# Shaping an antibody Fv against KhpA

The target was the bacterial RNA-binding protein KhpA: MKEFVEYIIKSLVEHPEDVSVSESTGEKSIVLEIRVKESDIGLVVGRQGNTIMSVRRLVNAVGRKQGKTVRVSIIE

The starting Fv was: VH: QVQLVQSGAEVKKPGASVKVSCKAFGYTFTSYYMHWVRQAPGQGLEWVGWIILNDGQTNYAQKFQGRVTMTRDTSISTAYMELSRLRSDDTAVYYCARKSFSNSADVIWGQGTMVTVSS VL: DIQMTQSPSSVSASVGDRVTIACRASESVYDYLNWYQQRPGKAPQLLIYAADKLASGVPSRFSGSGSGTDFTLTINSLQPEDFATYYCQQDDYGQVTFGGGTKLEIK

Predicted starting complex, target first:
């Protein structure tokens, strides 16, 4: 799911060359960390937070099939 | 040392507006959300909204939509919350709280501003 | 809007006791659930973020658990300084909601 999230975020930002997504998998959880240029954070969050909330819902639907919760964080 | 300093207490009449300021010290101002949270005397915490400090995007609690305006002036590292058409149940301490985009543990609160609305 | 229901609204306990406080969301908030402590006359302070992670400088007697809709804050071996009001908060970068608070009174 890391590549999928990375593709989506690169499509949303002004500086896709600065985007990276890291994925860490534990027994009960998956952690995704989204790195973007600071000036692009607003584009990732989206109006009223709608974009990042949609990403979280989608990756948690995927994680639920594997019995895992997916945590998504934006990092700088 | 990161610090948020809020403007002083205000007493207002019903129907007026109030504008509370929150000045940031010791860090790059534009890299954060500024949340506004209020607390009526003896009551719990109530979220009013947030502003993304780099671009000015806002998100308000539904209860305050149409009465609140959040702004910032990046040249003086200051965020503002203006609440209009005040009524007695707007009497509260209003806090600003800076929150990092990247680290959910990175949150700093202002000291609070008492706003009293009385006839 | 997501509603956060917190119980109990108040609790009295003795130093050394174990206290649990519950928080329920009206829909899944995944693990975007925080716990705050507020001492009388002070601004809130973060205790727990991401449901179960301790904020910097928070004693290990505090712990959080849960995901989705049901969350618990636990205080082991209660200390006199733990007299405060505790709030859960969901914060998913969209709308933010606090629970109604739990006032902890120490006998």
């Amino acid at each position: 799911m890391k590549e999928f999230v990375e593709y989506i975020i690169k499509s949303l930002v002004e500086h896709p060359e600065d985007v990276s997504v890291s994925e860490s998998t534990g027994e009960k959880s998956i952690v995704l960390e989204i790195r973007v240029k600071e000036s692009d954070i607003g584009l990732v969050v989206g109006r009223q937070g709608n974009t990042i909330m949609s990403v979280r819902r989608l990756v948690n639907a995927v994680g639920r099939k594997q019995g895992k919760t997916v945590r998504v964080s934006i990092i700088e | 040392q990161v610090q948020l300093v809020q403007s002083g207490a205000e007493v207002k009449k019903p129907g007026a507006s109030v504008k509370v300021s929150c000045k940031a010290f010791g860090y790059t101002f534009t890299s954060y959300y500024m949340h506004w949270v209020r607390q009526a005397p003896g009551q719990g915490l109530e979220w009013v909204g947030w502003i993304i400090l780099n671009d000015g995007q806002t998100n308000y609690a539904q209860k305050f939509q149409g009465r609140v305006t959040m702004t910032r002036d990046t040249s003086i590292s200051t965020a503002y919350m203006e609440l209009s058409r005040l009524r007695s149940d707007d009497t509260a301490v209003y806090y600003c709280a800076r929150k990092s985009f990247s680290n959910s543990a990175d949150v700093i609160w202002g000291q609070g501003t008492m706003v009293t609305v009385s006839s | 809007d997501i509603q956060m229901t917190q119980s109990p609204s108040s609790v009295s306990a003795s130093v050394g006791d174990r206290v649990t406080i519950a928080c329920r969301a009206s829909e899944s908030v995944y693990d975007y659930l925080n716990w705050y402590q507020q001492r009388p006359g002070k601004a809130p302070q973060l205790l727990i973020y991401a449901a179960d992670k301790l904020a910097s400088g928070v004693p290990s007697r505090f712990s959080g658990s849960g995901s989705g809709t049901d969350f618990t804050l636990t205080i082991n071996s209660l200390q006199p300084e733990d007299f405060a009001t505790y709030y859960c908060q969901q914060d998913d970068y969209g709308q933010v909601t606090f629970g109604g608070g739990t006032k902890l009174e120490i006998k």

All structures and binding effects described here were inferred by computation rather than measured.

## The light-chain loops and CDR-H3

The first step was LC Tyr32→Asp in CDR-L1 (LC and HC are the antibody's light and heavy chains, each numbered sequentially). This variant was predicted to bind about as well as the starting Fv, which remained the working design. Neither could be placed reliably on KhpA, so no contacts explained the tie.

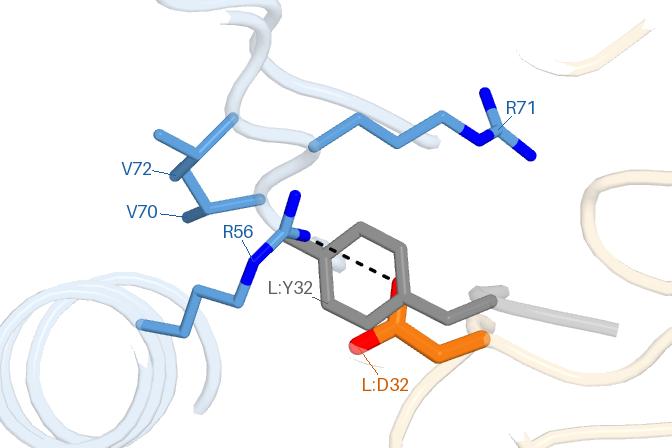
LC Tyr32→Asp with target Arg56, Val70, Arg71 and Val72, showing the old side chain in gray, the new one in orange and target residues in blue. Only one of the repeated predictions is pictured each time, with dashes for its possible hydrogen bonds; the text follows the consensus of the predictions, so the two can differ.

With LC Tyr32→Met + LC Asp92→Gly, the latter in CDR-L3, the modelled complex seemed more loosely bound. Its geometry was still uncertain, and neither swap could be blamed alone. Both were dropped.

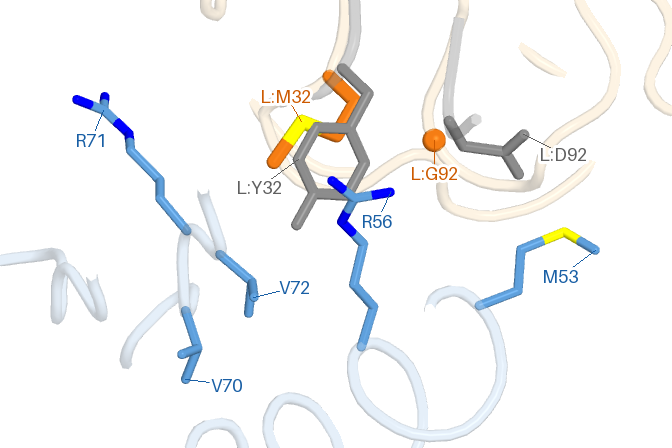
LC Tyr32→Met + LC Asp92→Gly with target Met53, Arg56 and Arg71.

HC Ser102→Met, in CDR-H3, was expected to bind more weakly than the working design. A small hydroxyl side chain had become long and hydrophobic, but without a dependable pose the cause stayed unknown. Serine was retained.

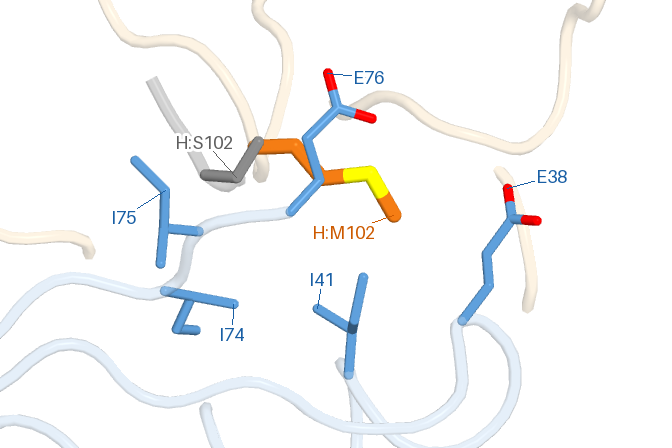
HC Ser102→Met with target Glu38, Ile41, Ile74 and Glu76.

The thing to know about HC Phe101→Leu + LC Tyr32→Asp was that it weakened the predicted interaction. Again no contacts could be assigned. Since the LC swap alone had been neutral, suspicion fell on losing the CDR-H3 ring, although the swaps might have acted together. Neither was kept.

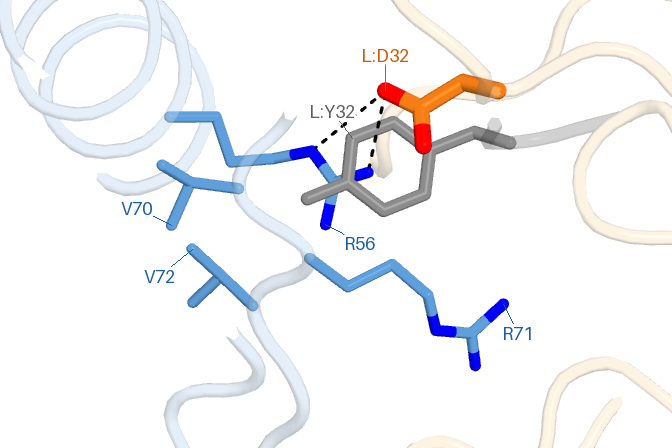
The LC Tyr32→Asp swap of this pair, with target Arg56, Val70, Arg71 and Val72.

Introducing HC Asn103→Ala, also in CDR-H3, improved predicted binding and gave a new working design. The Fv now adopted a credible pose, with the alanine against Arg71 on a target strand. A methyl group may have fitted beside the arginine more easily than a larger, polar amide, though the asparagine's contacts were unknown.

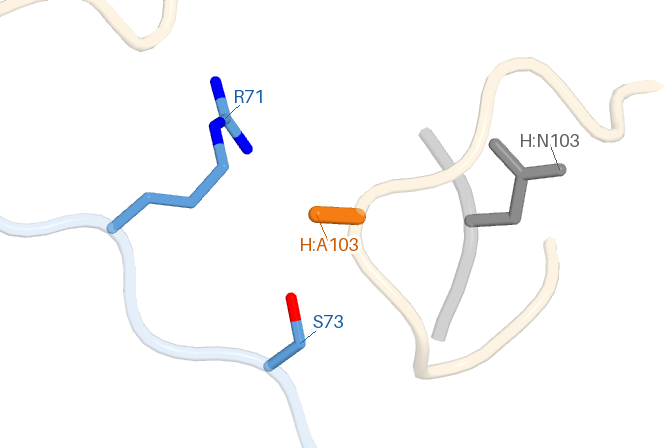
HC Asn103→Ala with target Arg71 and Ser73, the old binder laid onto the new pose.

## CDR-H2 and the target's Glu38 to Val45 stretch

The HC Ile52→Thr variant was a weaker predicted binder and was set aside. Isoleucine had rested against target Val45, whereas with threonine the whole pose became uncertain. A smaller, more polar residue was probably a poor partner for that hydrophobic spot.

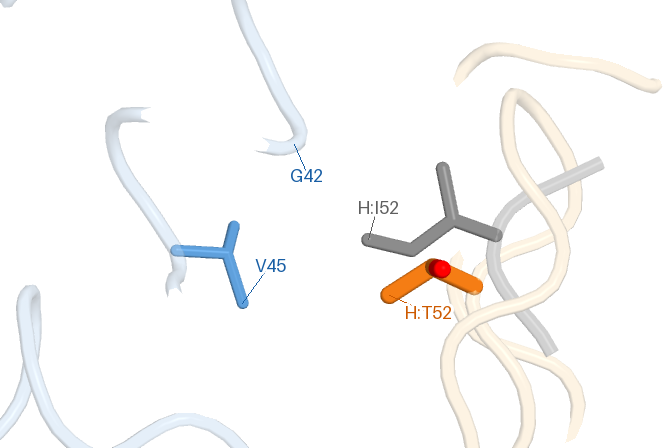
HC Ile52→Thr with target Gly42 and Val45.

With HC Asn54→Tyr, the modelled complex seemed more tightly bound, and the swap was carried forward. Asparagine had touched only target Glu38, while tyrosine covered both Glu38 and Ser39. HC Trp50 also gained contact with target Gly49. The broad ring plausibly buried more of this helical surface.

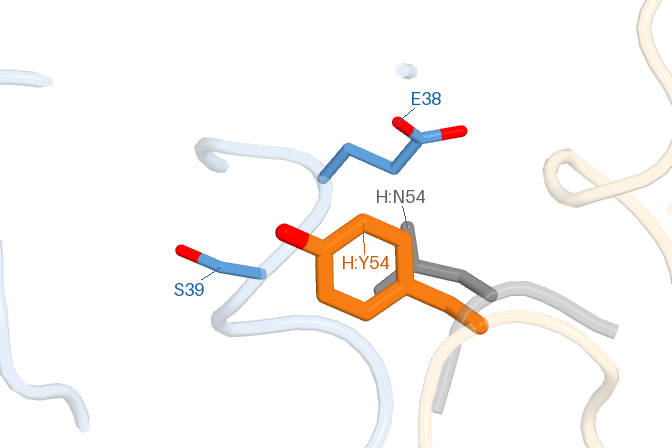
HC Asn54→Tyr with target Glu38 and Ser39.

One would have expected HC Gln57→Gly to bind more weakly than the working design, so glutamine stayed. It had hydrogen-bonded to the backbone of target Gly42, and glycine made no lasting contact. A new backbone-to-backbone hydrogen bond between HC Ser102 and target Ile74 apparently did not make up the loss.

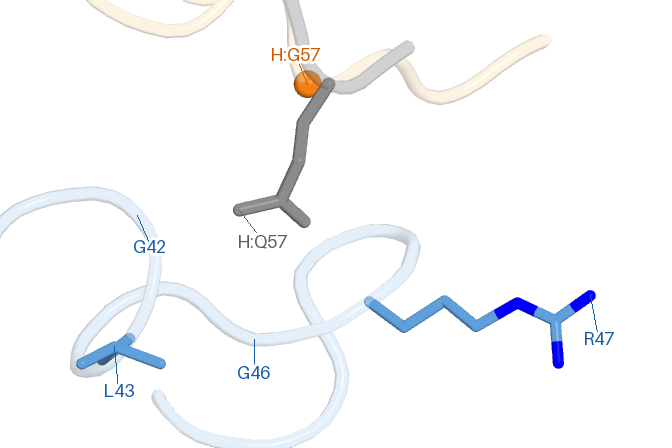
HC Gln57→Gly with target Gly42, Leu43, Gly46 and Arg47.

## CDR-L3 and CDR-H1

The effect of LC Asp92→Met + LC Tyr93→Phe was to strengthen the predicted interaction, and both swaps joined the working design. LC position 92 kept its backbone hydrogen bond to target Arg56 but lost contact with Met53. At LC position 93, tyrosine had lain against target Ile52 and Arg56, hydrogen-bonding to the latter. Phenylalanine instead met Val45 and Ile52, natural partners for a nonpolar ring.

Elsewhere, LC Glu27 formed a salt bridge with target Arg57, LC Ala50 reached target Arg71, and the backbones of HC Ser102 and target Ile74 hydrogen-bonded. HC Thr30 lost its hydrogen bond to target Glu38. This step alone could not divide the credit between the swaps.

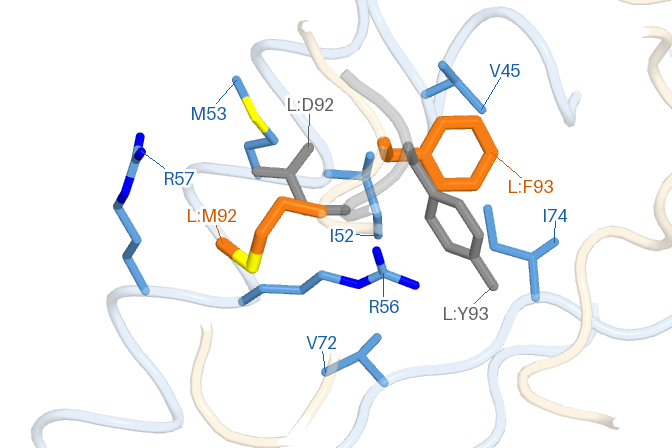
LC Asp92→Met + LC Tyr93→Phe with target Val45, Ile52, Met53, Arg56 and Arg57.

Introducing HC Tyr33→Leu + LC Phe93→Gly improved computed binding, and both were kept. Neither residue at HC position 33, in CDR-H1, touched KhpA consistently. Glycine gave up the ring's contacts with target Val45 and Ile52 and only grazed Gln48, Gly49, Ile52, Met53 and Arg56. Meanwhile, HC Phe101 settled against target Val45. Removing bulk may have let CDR-H3 approach, but neither swap was tested alone.

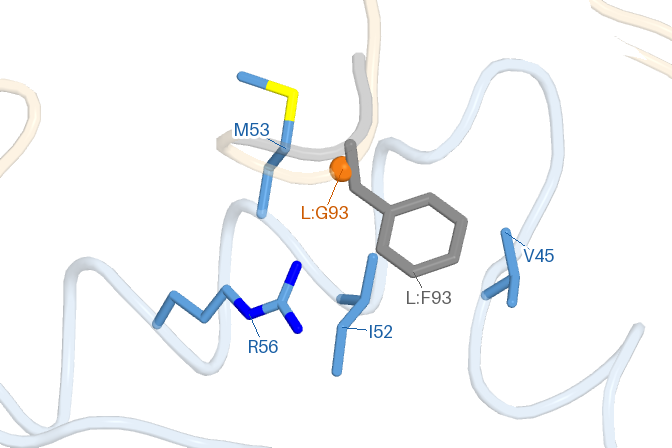
LC Phe93→Gly with target Val45, Ile52, Met53 and Arg56.

The HC Ser31→Arg + LC Gly93→Arg variant was predicted to be a far weaker binder and was discarded. HC Ser31 had hydrogen-bonded to target Glu38; arginine did so through its backbone and lay against Glu38 and Glu76. LC Arg93 replaced glycine's glancing contacts with one to target Met53. HC Thr30 regained its bond to target Glu38, and LC Asp91 and Met92 added contacts with target Arg56.

These gains did not explain the result. One possibility was that LC Arg93 put bulk and positive charge too near target Arg56 and Arg57.

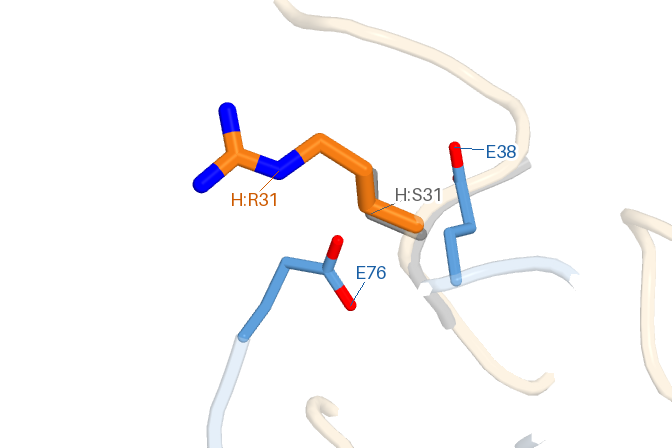
HC Ser31→Arg with target Glu38 and Glu76.

## Around the target's Arg56, Arg57 and Arg71

With HC Ser31→Thr + LC Tyr30→Phe, the modelled complex seemed about as tightly bound, leaving the working design unchanged. Threonine traded serine's hydrogen bond to target Glu38 for contact with Glu76. In CDR-L1, either ring rested against target Arg57 and Asn60, suggesting that the tyrosine hydroxyl added little.

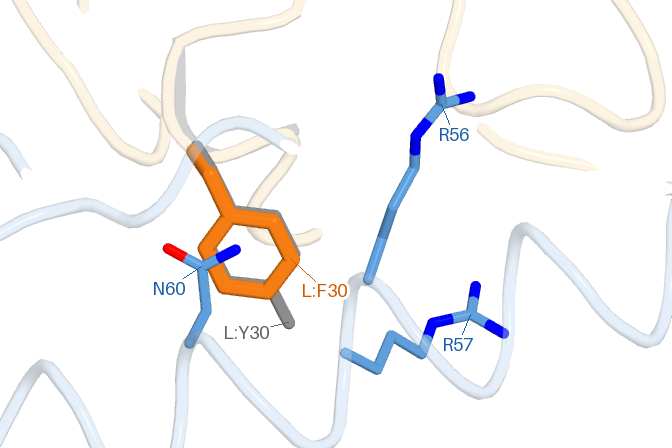
LC Tyr30→Phe with target Arg56, Arg57 and Asn60.

HC Ala103→Ser + LC Tyr32→Phe was expected to bind far more weakly and was not adopted. Alanine had by now only brushed target Arg71. Tyrosine had lain against target Arg56 and Arg71, hydrogen-bonding to Arg56 and the Val72 backbone. After the swaps, no reliable pose remained.

Losing the tyrosine hydroxyl was a plausible cause, as was restoring polarity at HC position 103. LC Tyr32→Asp had been neutral earlier, but in a design that may not yet have formed these bonds.

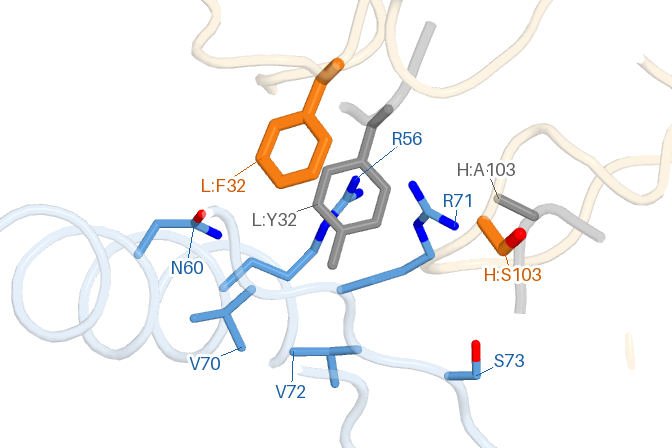
HC Ala103→Ser + LC Tyr32→Phe with target Arg56, Arg71, Val72 and Ser73.

The thing to know about LC Asp31→Ala was that it weakened the predicted interaction. Aspartate had held target Arg71 through a salt bridge and a backbone hydrogen bond, while alanine merely skimmed Thr69. Firmer contact between HC Ala103 and target Arg71 apparently could not replace the charge pair, and aspartate stayed.

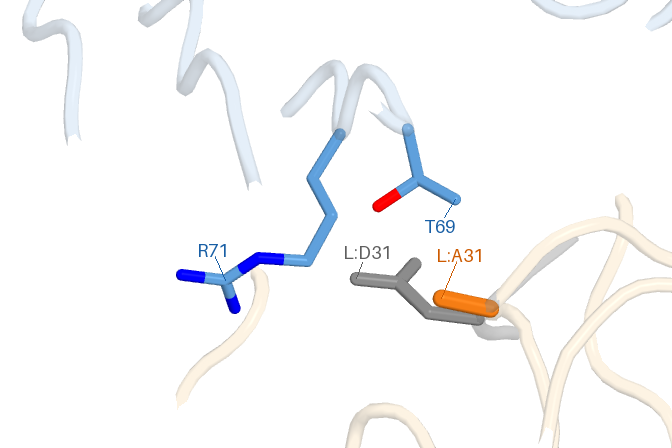
LC Asp31→Ala with target Thr69 and Arg71.

Introducing LC Met92→Asp, a return to the starting residue, brought a decline in predicted binding, so methionine was retained. Both residues touched target Met53 and made a backbone hydrogen bond to Arg56. However, the salt bridge from LC Glu27 to target Arg57, which had appeared alongside methionine, vanished. Methionine may therefore have helped indirectly, by supporting that pairing.

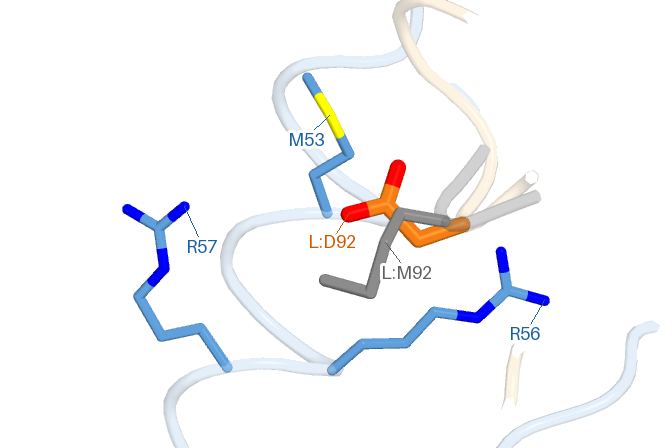
LC Met92→Asp with target Met53, Arg56 and Arg57.

## The whole interface

The best design carried HC Tyr33→Leu + HC Asn54→Tyr + HC Asn103→Ala + LC Asp92→Met + LC Tyr93→Gly. It had a confidently modelled interface and was predicted to bind far better than the starting Fv.

Its sequence was: VH: QVQLVQSGAEVKKPGASVKVSCKAFGYTFTSYLMHWVRQAPGQGLEWVGWIILYDGQTNYAQKFQGRVTMTRDTSISTAYMELSRLRSDDTAVYYCARKSFSASADVIWGQGTMVTVSS VL: DIQMTQSPSSVSASVGDRVTIACRASESVYDYLNWYQQRPGKAPQLLIYAADKLASGVPSRFSGSGSGTDFTLTINSLQPEDFATYYCQQDMGGQVTFGGGTKLEIK

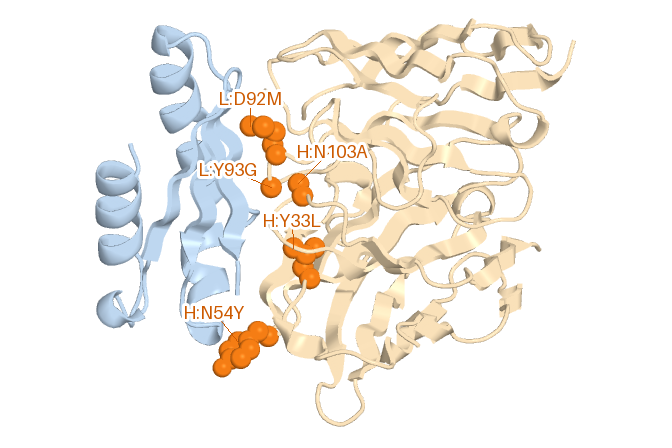
The final complex, with KhpA in pale blue, the Fv in pale orange and side chains differing from the start as orange spheres.

Around target Val45, the predictions favored hydrophobic side chains: HC Trp50, Ile52 and Phe101, the last also reaching target Ile41 and Ile74. Nearby, they preferred a broad ring at HC position 54 over target Glu38 and Ser39, and glutamine over glycine at HC position 57.

Facing the target's arginines, the favored design offered acids and aromatic rings. LC Glu27 and Asp31 paired with target Arg57 and Arg71 respectively, LC Tyr30 covered target Arg57, and LC Tyr32 hydrogen-bonded to target Arg56 and Val72. Acid did not suit every position, since methionine outperformed aspartate at LC position 92.

The predictions also favored alanine at HC position 103 and, as a pair, HC Leu33 with LC Gly93. They argued against making HC position 52 polar, removing the charge of LC Asp31, placing arginines together at HC position 31 and LC position 93, and combining HC Ser103 with loss of the LC Tyr32 hydroxyl.